The target was a muconolactone isomerase domain-containing protein.

Target sequence: MSEFLLNSELLDAKGKDFMQLVSNQRTYIDEMIMDGKVTSYAISIDRTKLWAVIVAQSESDAVNIIANFPIIDYMQFELHELLFHNSAQDLVSHISLN

Starting antibody Fv, with VH and VL each numbered sequentially: VH: QVQLLESGGGLVQPGGSLRLSCAASGFSFDDGEMSWVRQAPGKGLEWVSGIYSDGSNTYYADSVKGRFTISRDNSKNTLYLQMNSLRAEDTAVYYCARLTYDPELDETRVYWGQGTLVTVSS VL: QSVLTQPPSASGTPGQRVTISCSGSSSNAFRYLFSWYQQLPGTAPKLLIYKDNKRLSGVPDRFSGSKSGTSASLAISGLQSEDEADYYCSAKDLITSKYVFGGGTKLTVL

Structure prediction before any mutation:
């Protein structure tokens, strides 16, 4: 399994069509987080940027996860394979298991 | 009912200019992607240009970049295509198209106008 | 700039299955999200399939789309005379937000 950084621009993210998709997007992301396919997910305060860390066997599989985003039609993105990804939640989880 | 109605086509000489308009009704105009797509007589479809709702994110096919300008006036529910330095190869029917989301059907839809003919000939 | 290649023509007889191919550039494997349009003479195109394999409501279920690598296919089963039309694949370049169309396939129902 590899980790991929999703770096994206959100287009028309304040529009009616986009806002009608927000609930579907939250549901899809929650499912992907529960499945371990998404480990980080963030949107900028002005709703122009979206970042995520995708866990997949290949870049093609990562794109398939992203292509199923309800908001995909409003995204322009780049995908970068990561050497590593550290988070405070990983460190807290190791500490808390004691 | 969603409707898109193009206008402004006609006969123009090479090097000339035209401004196409696309009047929209039956949907919220200011929250979606709009595009121009053209089709030369007897030929296939060619995407020309796209614009998002804020008017600042614009995209062009390489064949028209620097000569054509897409814009929108959300207060008038109108999409525009300013075409400058026209060439014979720009002769086509020009369609406006609108990509939307239908929440009841949970699907993407594309609406098309009927097209307006631009003929570039001396 | 990416090029989508379609066969210029295809044919079949009523009741048969016909497949129309659409081949994209392989310079970036995750680049395209495919759509399929039908165009009858003198009319605007009609979207049939989007996001590779999602059929719009109101499109007969004998139309189906698929993707394999950088290529897409439209299949029409139970071919009918009204399916005679031009068919275009299109792709959204997910990196640049630009669209591209294939050259089109003229389907003849014999």
């Amino acid at each position: 399994m590899s980790e991929f950084l999703l770096n994206s621009e959100l287009l028309d993210a304040k529009g009616k069509d986009f806002m009608q998709l927000v609930s579907n997007q939250r549901t899809y992301i929650d499912e992907m987080i529960m499945d371990g396919k998404v480990t980080s997910y963030a949107i900028s305060i002005d709703r122009t940027k979206l970042w995520a860390v995708i866990v997949a066997q290949s870049e093609s599989d990562a794109v398939n996860i992203i292509a199923n985003f309800p908001i995909i039609d409003y995204m322009q993105f780049e995908l970068h394979e990561l050497l590593f990804h550290n988070s405070a939640q990983d460190l807290v989880s190791h500490i808390s298991l004691n | 009912q969603v409707q898109l109605l193009e206008s402004g086509g006609g006969l123009v000489q090479p090097g000339g200019s035209l401004r196409l308009s696309c009047a929209a009704s039956g949907f919220s105009f200011d929250d979606g992607e709009m595009s121009w797509v053209r089709q030369a007589p007897g030929k296939g479809l060619e995407w020309v240009s796209g614009i998002y709702s804020d008017g600042s994110n614009t995209y062009y096919a390489d064949s028209v970049k620097g000569r054509f300008t897409i814009s929108r006036d959300n207060s008038k529910n109108t999409l525009y295509l300013q075409m400058n330095s026209l060439r014979a190869e720009d002769t086509a029917v020009y369609y406006c198209a609108r990509l939307t989301y239908d929440p009841e059907l949970d699907e993407t839809r594309v609406y098309w106008g009927q097209g307006t003919l631009v003929t570039v000939s001396s | 700039q990416s090029v989508l290649t379609q066969p210029p023509s295809a044919s079949g007889t009523p009741g048969q299955r016909v497949t129309i191919s659409c081949s994209g550039s392989s310079s970036n494997a995750f680049r395209y999200l495919f759509s399929w349009y039908q165009q009858l003479p003198g009319t605007a195109p009609k979207l049939l399939i989007y996001k590779d394999n999602k059929r719009l409501s109101g499109v007969p279920d004998r139309f189906s789309g698929s993707k394999s690598g950088t290529s897409a296919s439209l299949a029409i089963s139970g071919l009918q005379s009204e399916d005679e039309a031009d068919y275009y694949c299109s792709a959204k370049d997910l990196i640049t937000s630009k669209y591209v169309f294939g050259g089109g396939t003229k389907l003849t129902v014999l």

All structures and changes in binding were computed, and none was checked by measurement.

The first design put asparagine in place of VH Asp106, which grazed the target's Asn24. Predicted binding was weaker than for the starting Fv, which remained the running best. No reliable pose emerged, so the contacts could not explain the loss.

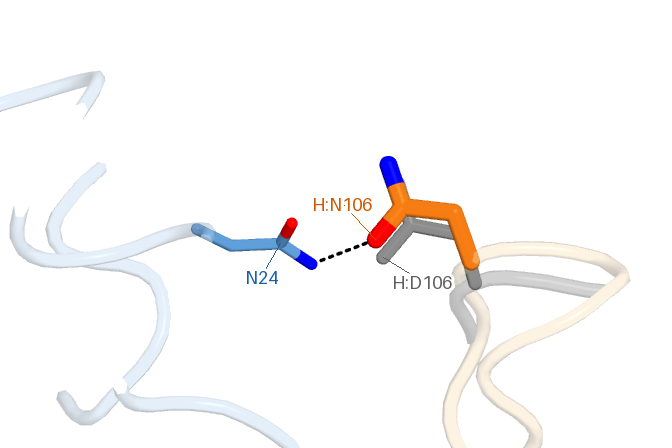
Asparagine (orange) in place of VH Asp106 (gray), with target Asn24 (blue). These views use one predicted model apiece and draw its polar contacts as dashes; only those that persist from model to model count as bonds in the text.

The next design combined serine in place of VH Tyr52, isoleucine in place of VH Leu99 and isoleucine in place of VL Ser97. The tyrosine had rested on target Leu11 and Asp12, while the other two made only marginal contact. The combination came out behind in the prediction. Without a dependable structure, no single substitution could be blamed.

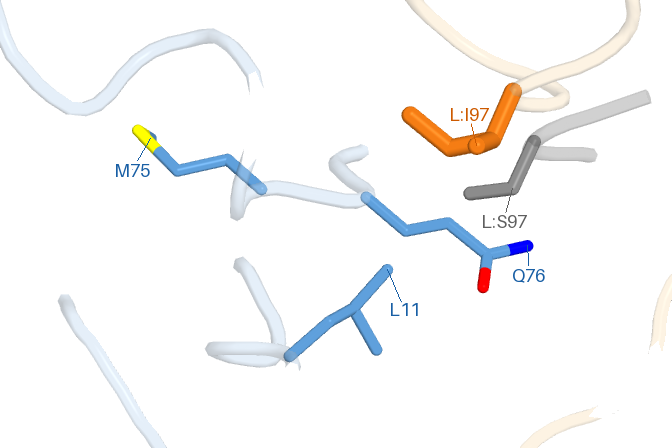
Isoleucine in place of VL Ser97, with target Leu11, Met75 and Gln76.

Valine was tried in place of VL Lys51, which lay against target Ile72. Predicted affinity decreased. The pose was uncertain, though valine may have lacked the reach of lysine's long hydrocarbon stem.

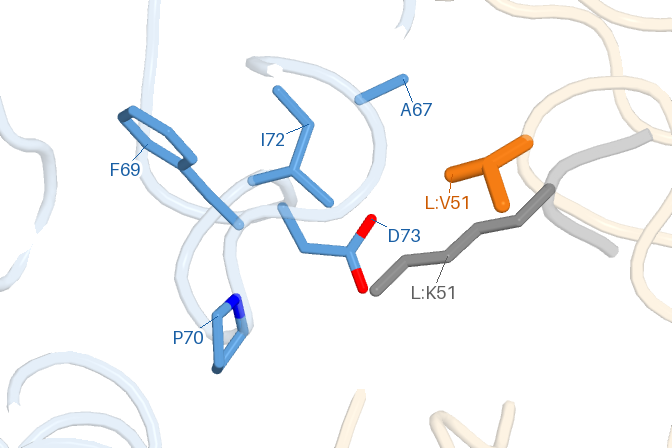
Valine in place of VL Lys51, with target Ile72 and its neighbors.

Another design carried alanine in place of VH Ser53, histidine in place of VH Tyr101 and alanine in place of VL Lys54. The serine had hydrogen-bonded to target Asp12, the tyrosine had covered target Asp17, Gln20 and Leu21, and the lysine had no steady partner. This design was inferior by the score. Disturbing the two VH contacts was a plausible cause, but no trustworthy pose was available to show it.

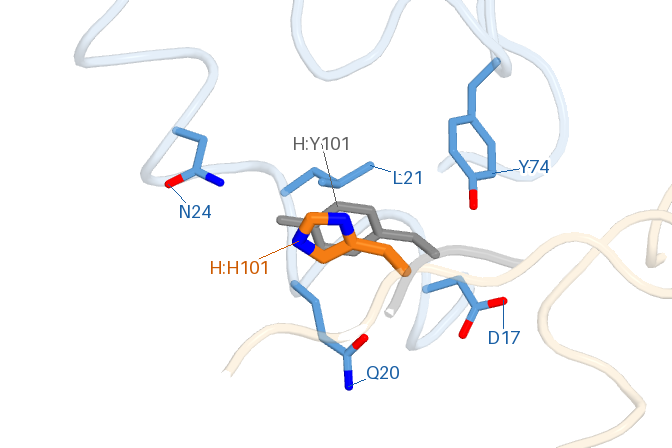
Histidine in place of VH Tyr101, with target Asp17, Gln20 and Leu21.

Isoleucine went in place of VH Glu33, which only brushed target Asp12. Predicted affinity increased greatly, and this became the running best. The isoleucine packed against target Asp73 and Tyr74. Elsewhere, VH Tyr52 reached target Tyr74, VH Asp31 formed a salt bridge with target Lys16, and VH Asp106 hydrogen-bonded to target Asn24. The gain probably came from adding nonpolar packing while removing a negative charge from an acidic neighborhood.

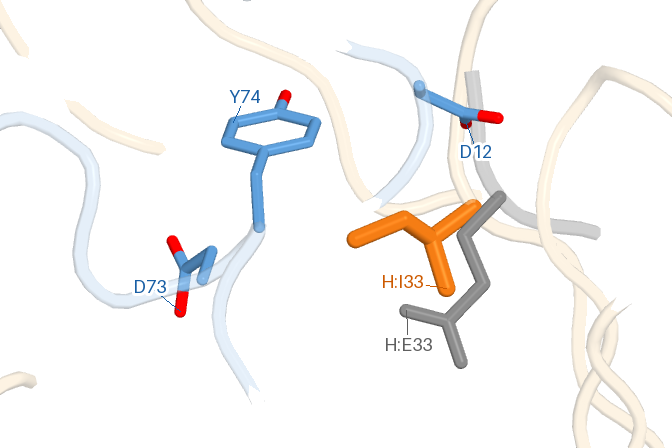
Isoleucine in place of VH Glu33, with target Asp12, Asp73 and Tyr74.

On that background, tyrosine was put in place of VL Ile95, which lightly touched target Gln76 and Phe77. The design came out ahead in the prediction and became the running best. The tyrosine packed against target Val63 and Phe77 and hydrogen-bonded to Glu59, suggesting that a ring with a polar tip suited this mixed patch. The VH Asp31 salt bridge, however, disappeared.

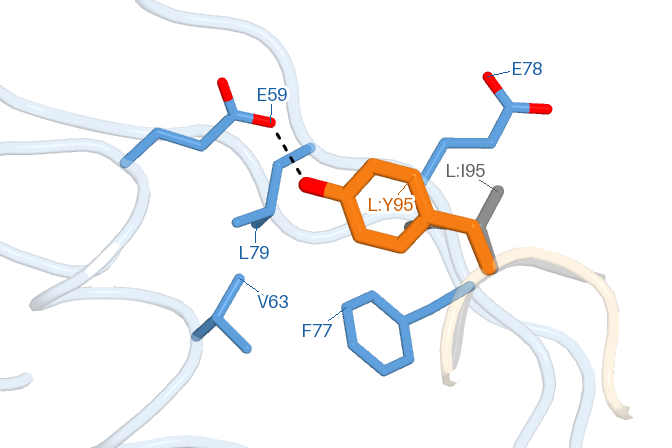
Tyrosine in place of VL Ile95, with target Glu59, Val63 and Phe77.

Glutamate was tried in place of VH Tyr52, which by now contacted target Leu11, Asp12 and Tyr74 and hydrogen-bonded to the Asp73 backbone. Predicted binding was much weaker. Glutamate still touched Leu11 and Asp12 but lost the other two partners. Its charge also sat close to Asp12, so repulsion likely compounded the loss of the ring.

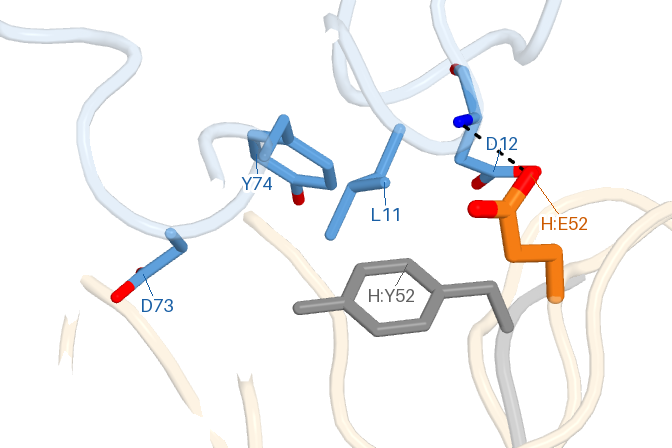
Glutamate in place of VH Tyr52, with target Leu11, Asp12, Asp73 and Tyr74.

The following design had asparagine in place of VH Tyr59, threonine in place of VH Tyr101 and tryptophan in place of VL Leu33. On the target, the old residues had engaged Gln76, the helix from Asp17 to Asn24, and Ile72, respectively. The result was far inferior by the score. The pose shifted, leaving the asparagine without a steady partner, the threonine on target Asp73 and the tryptophan on target Ala67 and Asn68. New salt bridges elsewhere apparently could not make up for the lost contacts.

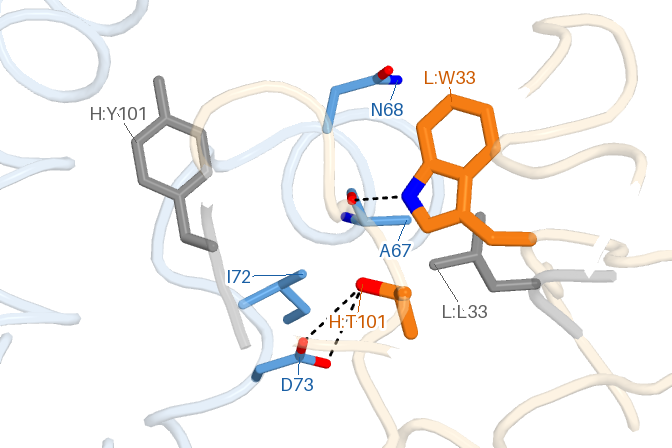
Threonine in place of VH Tyr101 and tryptophan in place of VL Leu33, with target Ala67, Asn68 and Asp73 and the old binder overlaid on the new pose.

Isoleucine went in place of VL Phe30, which lay across target Glu59, Ser60 and Val63. The substitution was predicted to be harmless but was not adopted. Isoleucine kept only the Ser60 contact, a loss perhaps offset by gains elsewhere, including a hydrogen bond from VH Thr108 to target Asp73.

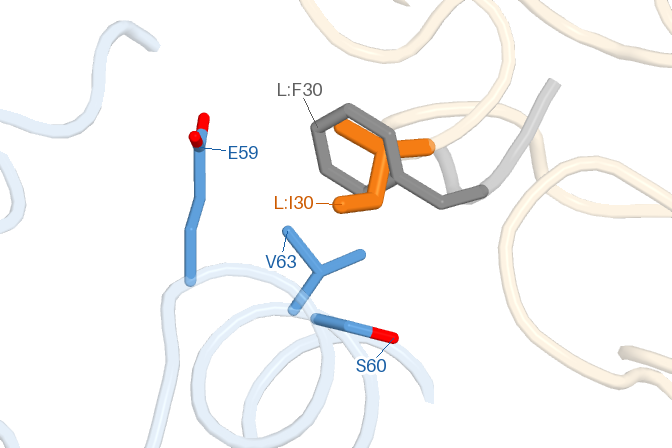
Isoleucine in place of VL Phe30, with target Glu59, Ser60 and Val63.

Valine was then tried in place of VL Phe30, against the same target helix. Predicted affinity hardly moved, and the running best stood. Valine merely skimmed target Glu59 and Val63, suggesting that the ring's packing was dispensable.

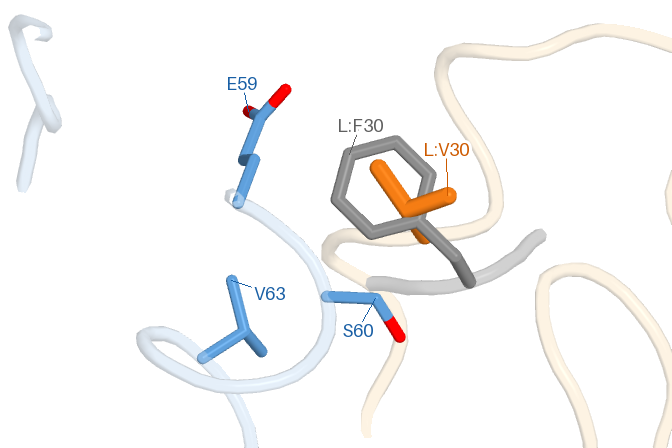
Valine in place of VL Phe30, with target Glu59, Ser60 and Val63.

Next came phenylalanine in place of VH Tyr52, tryptophan in place of VL Leu33 and glutamine in place of VL Tyr95. The tyrosines had hydrogen-bonded to the target's Asp73 backbone and Glu59, respectively, and the leucine had touched target Ile72. The design fell far behind in the prediction. Both hydrogen bonds vanished, although phenylalanine preserved the ring packing and tryptophan still met Ile72. The missing bonds may have mattered, but their effect could not be separated from that of tryptophan's bulk.

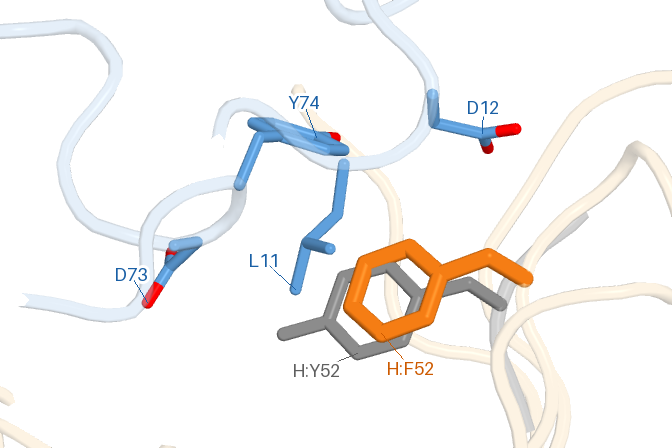
Phenylalanine in place of VH Tyr52, with target Leu11, Asp12, Asp73 and Tyr74.

Another design put leucine in place of VH Asp31, tyrosine in place of VL Leu33 and alanine in place of VL Ser97. On the target, the aspartate had leaned on Lys16 and Asp17 and the leucine on Ile72, while the serine had grazed Met75 and Gln76. Predicted affinity decreased sharply. Alanine packed against Gln76, but the new leucine found no steady partner and the tyrosine scarcely touched Ile72. Lost packing seemingly outweighed any relief of repulsion near Asp17.

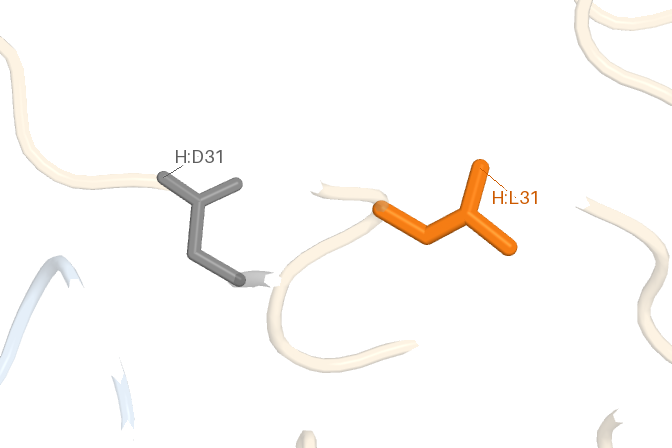
Leucine in place of VH Asp31, with the old binder overlaid on the new pose and no target residue near enough to draw.

Leucine in place of VH Ser53 was combined with glutamate in place of VL Leu94 and alanine in place of VL Ser97. The VH serine had hydrogen-bonded to target Asp12, the leucine had packed against target Ala67, Ile72 and Phe77, and the VL serine had made little contact. Together these substitutions were predicted to be very harmful. The serine's bonds to Asp12 were lost, glutamate retained only Phe77, and VL Tyr95 lost its hold on target Glu59, Val63 and Phe77. Removing a polar anchor and placing charge on a nonpolar patch were both plausible causes.

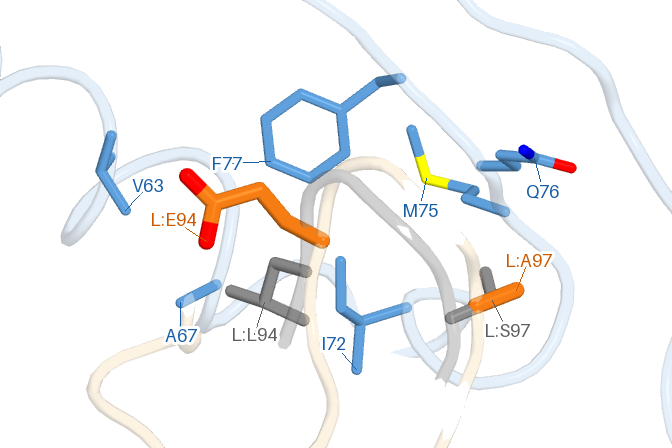
Glutamate in place of VL Leu94 and alanine in place of VL Ser97, with target Ala67, Ile72, Gln76 and Phe77.

The next design had isoleucine in place of VL Phe30, tyrosine in place of VL Arg31 and arginine in place of VL Lys92. On the target, the phenylalanine had covered Glu59, Ser60 and Val63, the arginine had brushed Val63, and the lysine had hydrogen-bonded to the Asp73 backbone. Predicted binding was stronger, and all three entered the running best. VL Tyr31 packed against target Glu59, Val63 and Phe77 and took over the Glu59 hydrogen bond from VL Tyr95. VL Arg92, with its several hydrogen-bond donors, engaged the target backbone at Ile72 and Met75. Since the isoleucine alone had been neutral, the gain probably involved one or both of these.

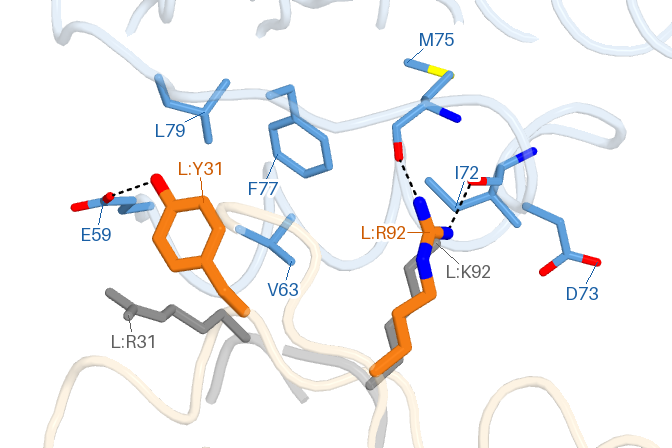
Arginine in place of VL Lys92 and tyrosine in place of VL Arg31, with target Glu59, Val63, Ile72, Met75 and Phe77.

Lysine was put in place of VL Tyr31, the new partner of target Glu59, Val63 and Phe77. The design was inferior by the score. Lysine only grazed Val63 and formed no salt bridge with Glu59, implying that the ring and hydroxyl served this site better than a positive charge.

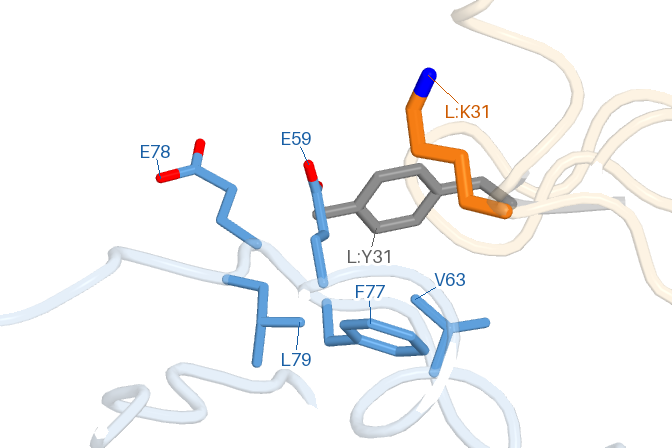
Lysine in place of VL Tyr31, with target Glu59, Val63 and Phe77.

Leucine went in place of VL Tyr95, which now rested only on target Glu78. The design came out level in the prediction, so tyrosine stayed. Leucine's backbone hydrogen-bonded to target Gln76. The ring had probably become less important once VL Tyr31 took over its former contacts.

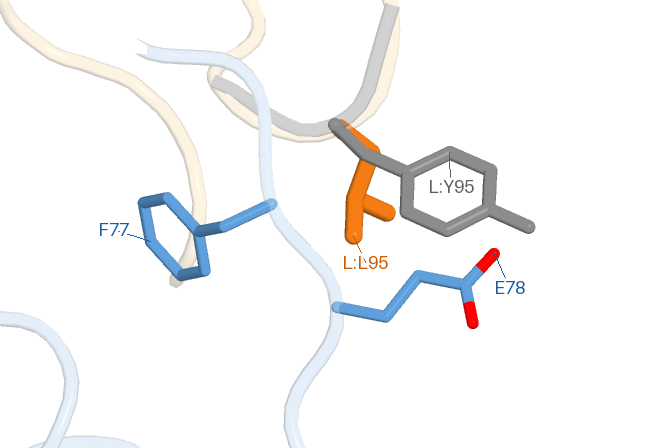
Leucine in place of VL Tyr95, with target Phe77 and Glu78.

Valine was tried in place of VL Leu94, which spanned target Ile72 and Phe77. This was predicted to be harmful. Valine kept the packing and backbone hydrogen bond with Phe77 but lost Ile72, presumably because it was one carbon shorter.

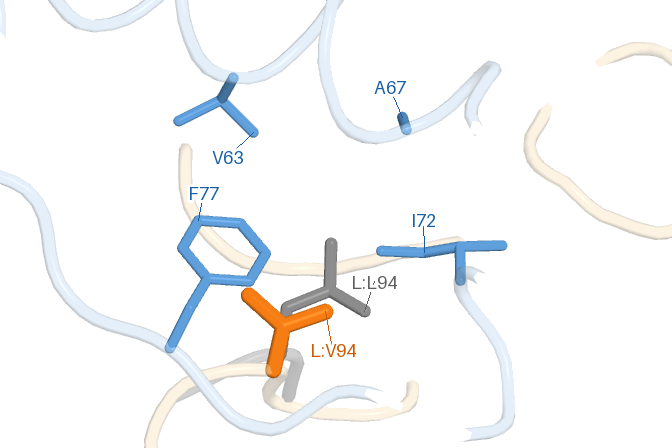
Valine in place of VL Leu94, with target Ile72 and Phe77.

Glutamate was put in place of VH Pro103, which sat against target Gln20. Predicted binding was about the same, and proline was retained. Glutamate kept the contact and added a hydrogen bond to Gln20, which may have done little more than replace bonds to water.

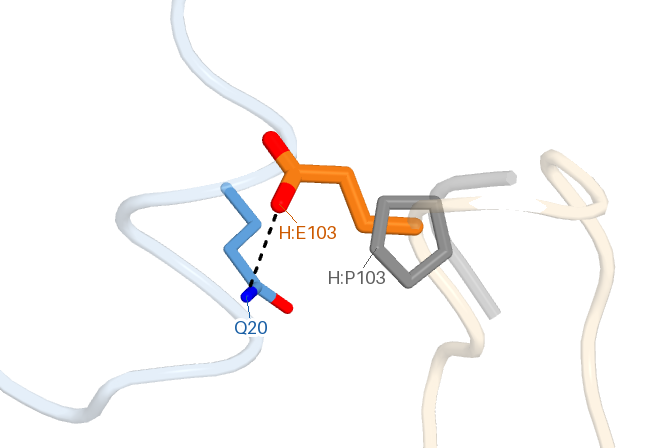
Glutamate in place of VH Pro103, with target Gln20.

The best design overall carried VH Ile33 with VL Ile30, Tyr31, Arg92 and Tyr95. Its predicted binding was far stronger than that of the starting Fv, and its interface was modelled with confidence.

Final sequence: VH: QVQLLESGGGLVQPGGSLRLSCAASGFSFDDGIMSWVRQAPGKGLEWVSGIYSDGSNTYYADSVKGRFTISRDNSKNTLYLQMNSLRAEDTAVYYCARLTYDPELDETRVYWGQGTLVTVSS VL: QSVLTQPPSASGTPGQRVTISCSGSSSNAIYYLFSWYQQLPGTAPKLLIYKDNKRLSGVPDRFSGSKSGTSASLAISGLQSEDEADYYCSARDLYTSKYVFGGGTKLTVL

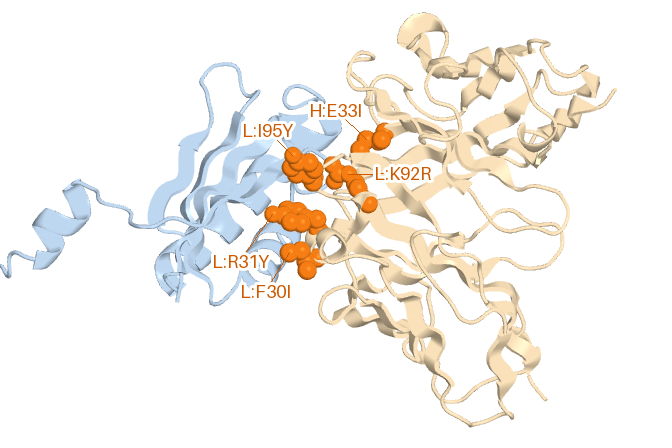
The final complex, with the target pale blue, the binder pale orange and side chains changed from the start as orange spheres.

Taken together, the predictions favored nonpolar packing and well-placed hydrogen bonds on this acidic surface. The clearest preferences were for hydrophobic VH Ile33 against target Tyr74, aromatic VH Tyr52 across target Leu11, Asp12 and Tyr74, a tyrosine such as VL Tyr31 at target Glu59, Val63 and Phe77, and VL Leu94, long enough to reach target Ile72. Support for small, polar VH Ser53, aromatic VH Tyr59 and Tyr101, aliphatic VL Leu33 and the donor VL Arg92 came only from combined substitutions.

VL position 30 accepted smaller nonpolar residues, VH position 103 accepted glutamate, and VL position 95 accepted leucine once VL Tyr31 was present. The predictions disfavored glutamate near target Asp12 at VH positions 33 and 52, lysine at VL position 31, and shortening VL Leu94. They also favored keeping VH Asp106 and VL Lys51, although the structural reasons remained unclear.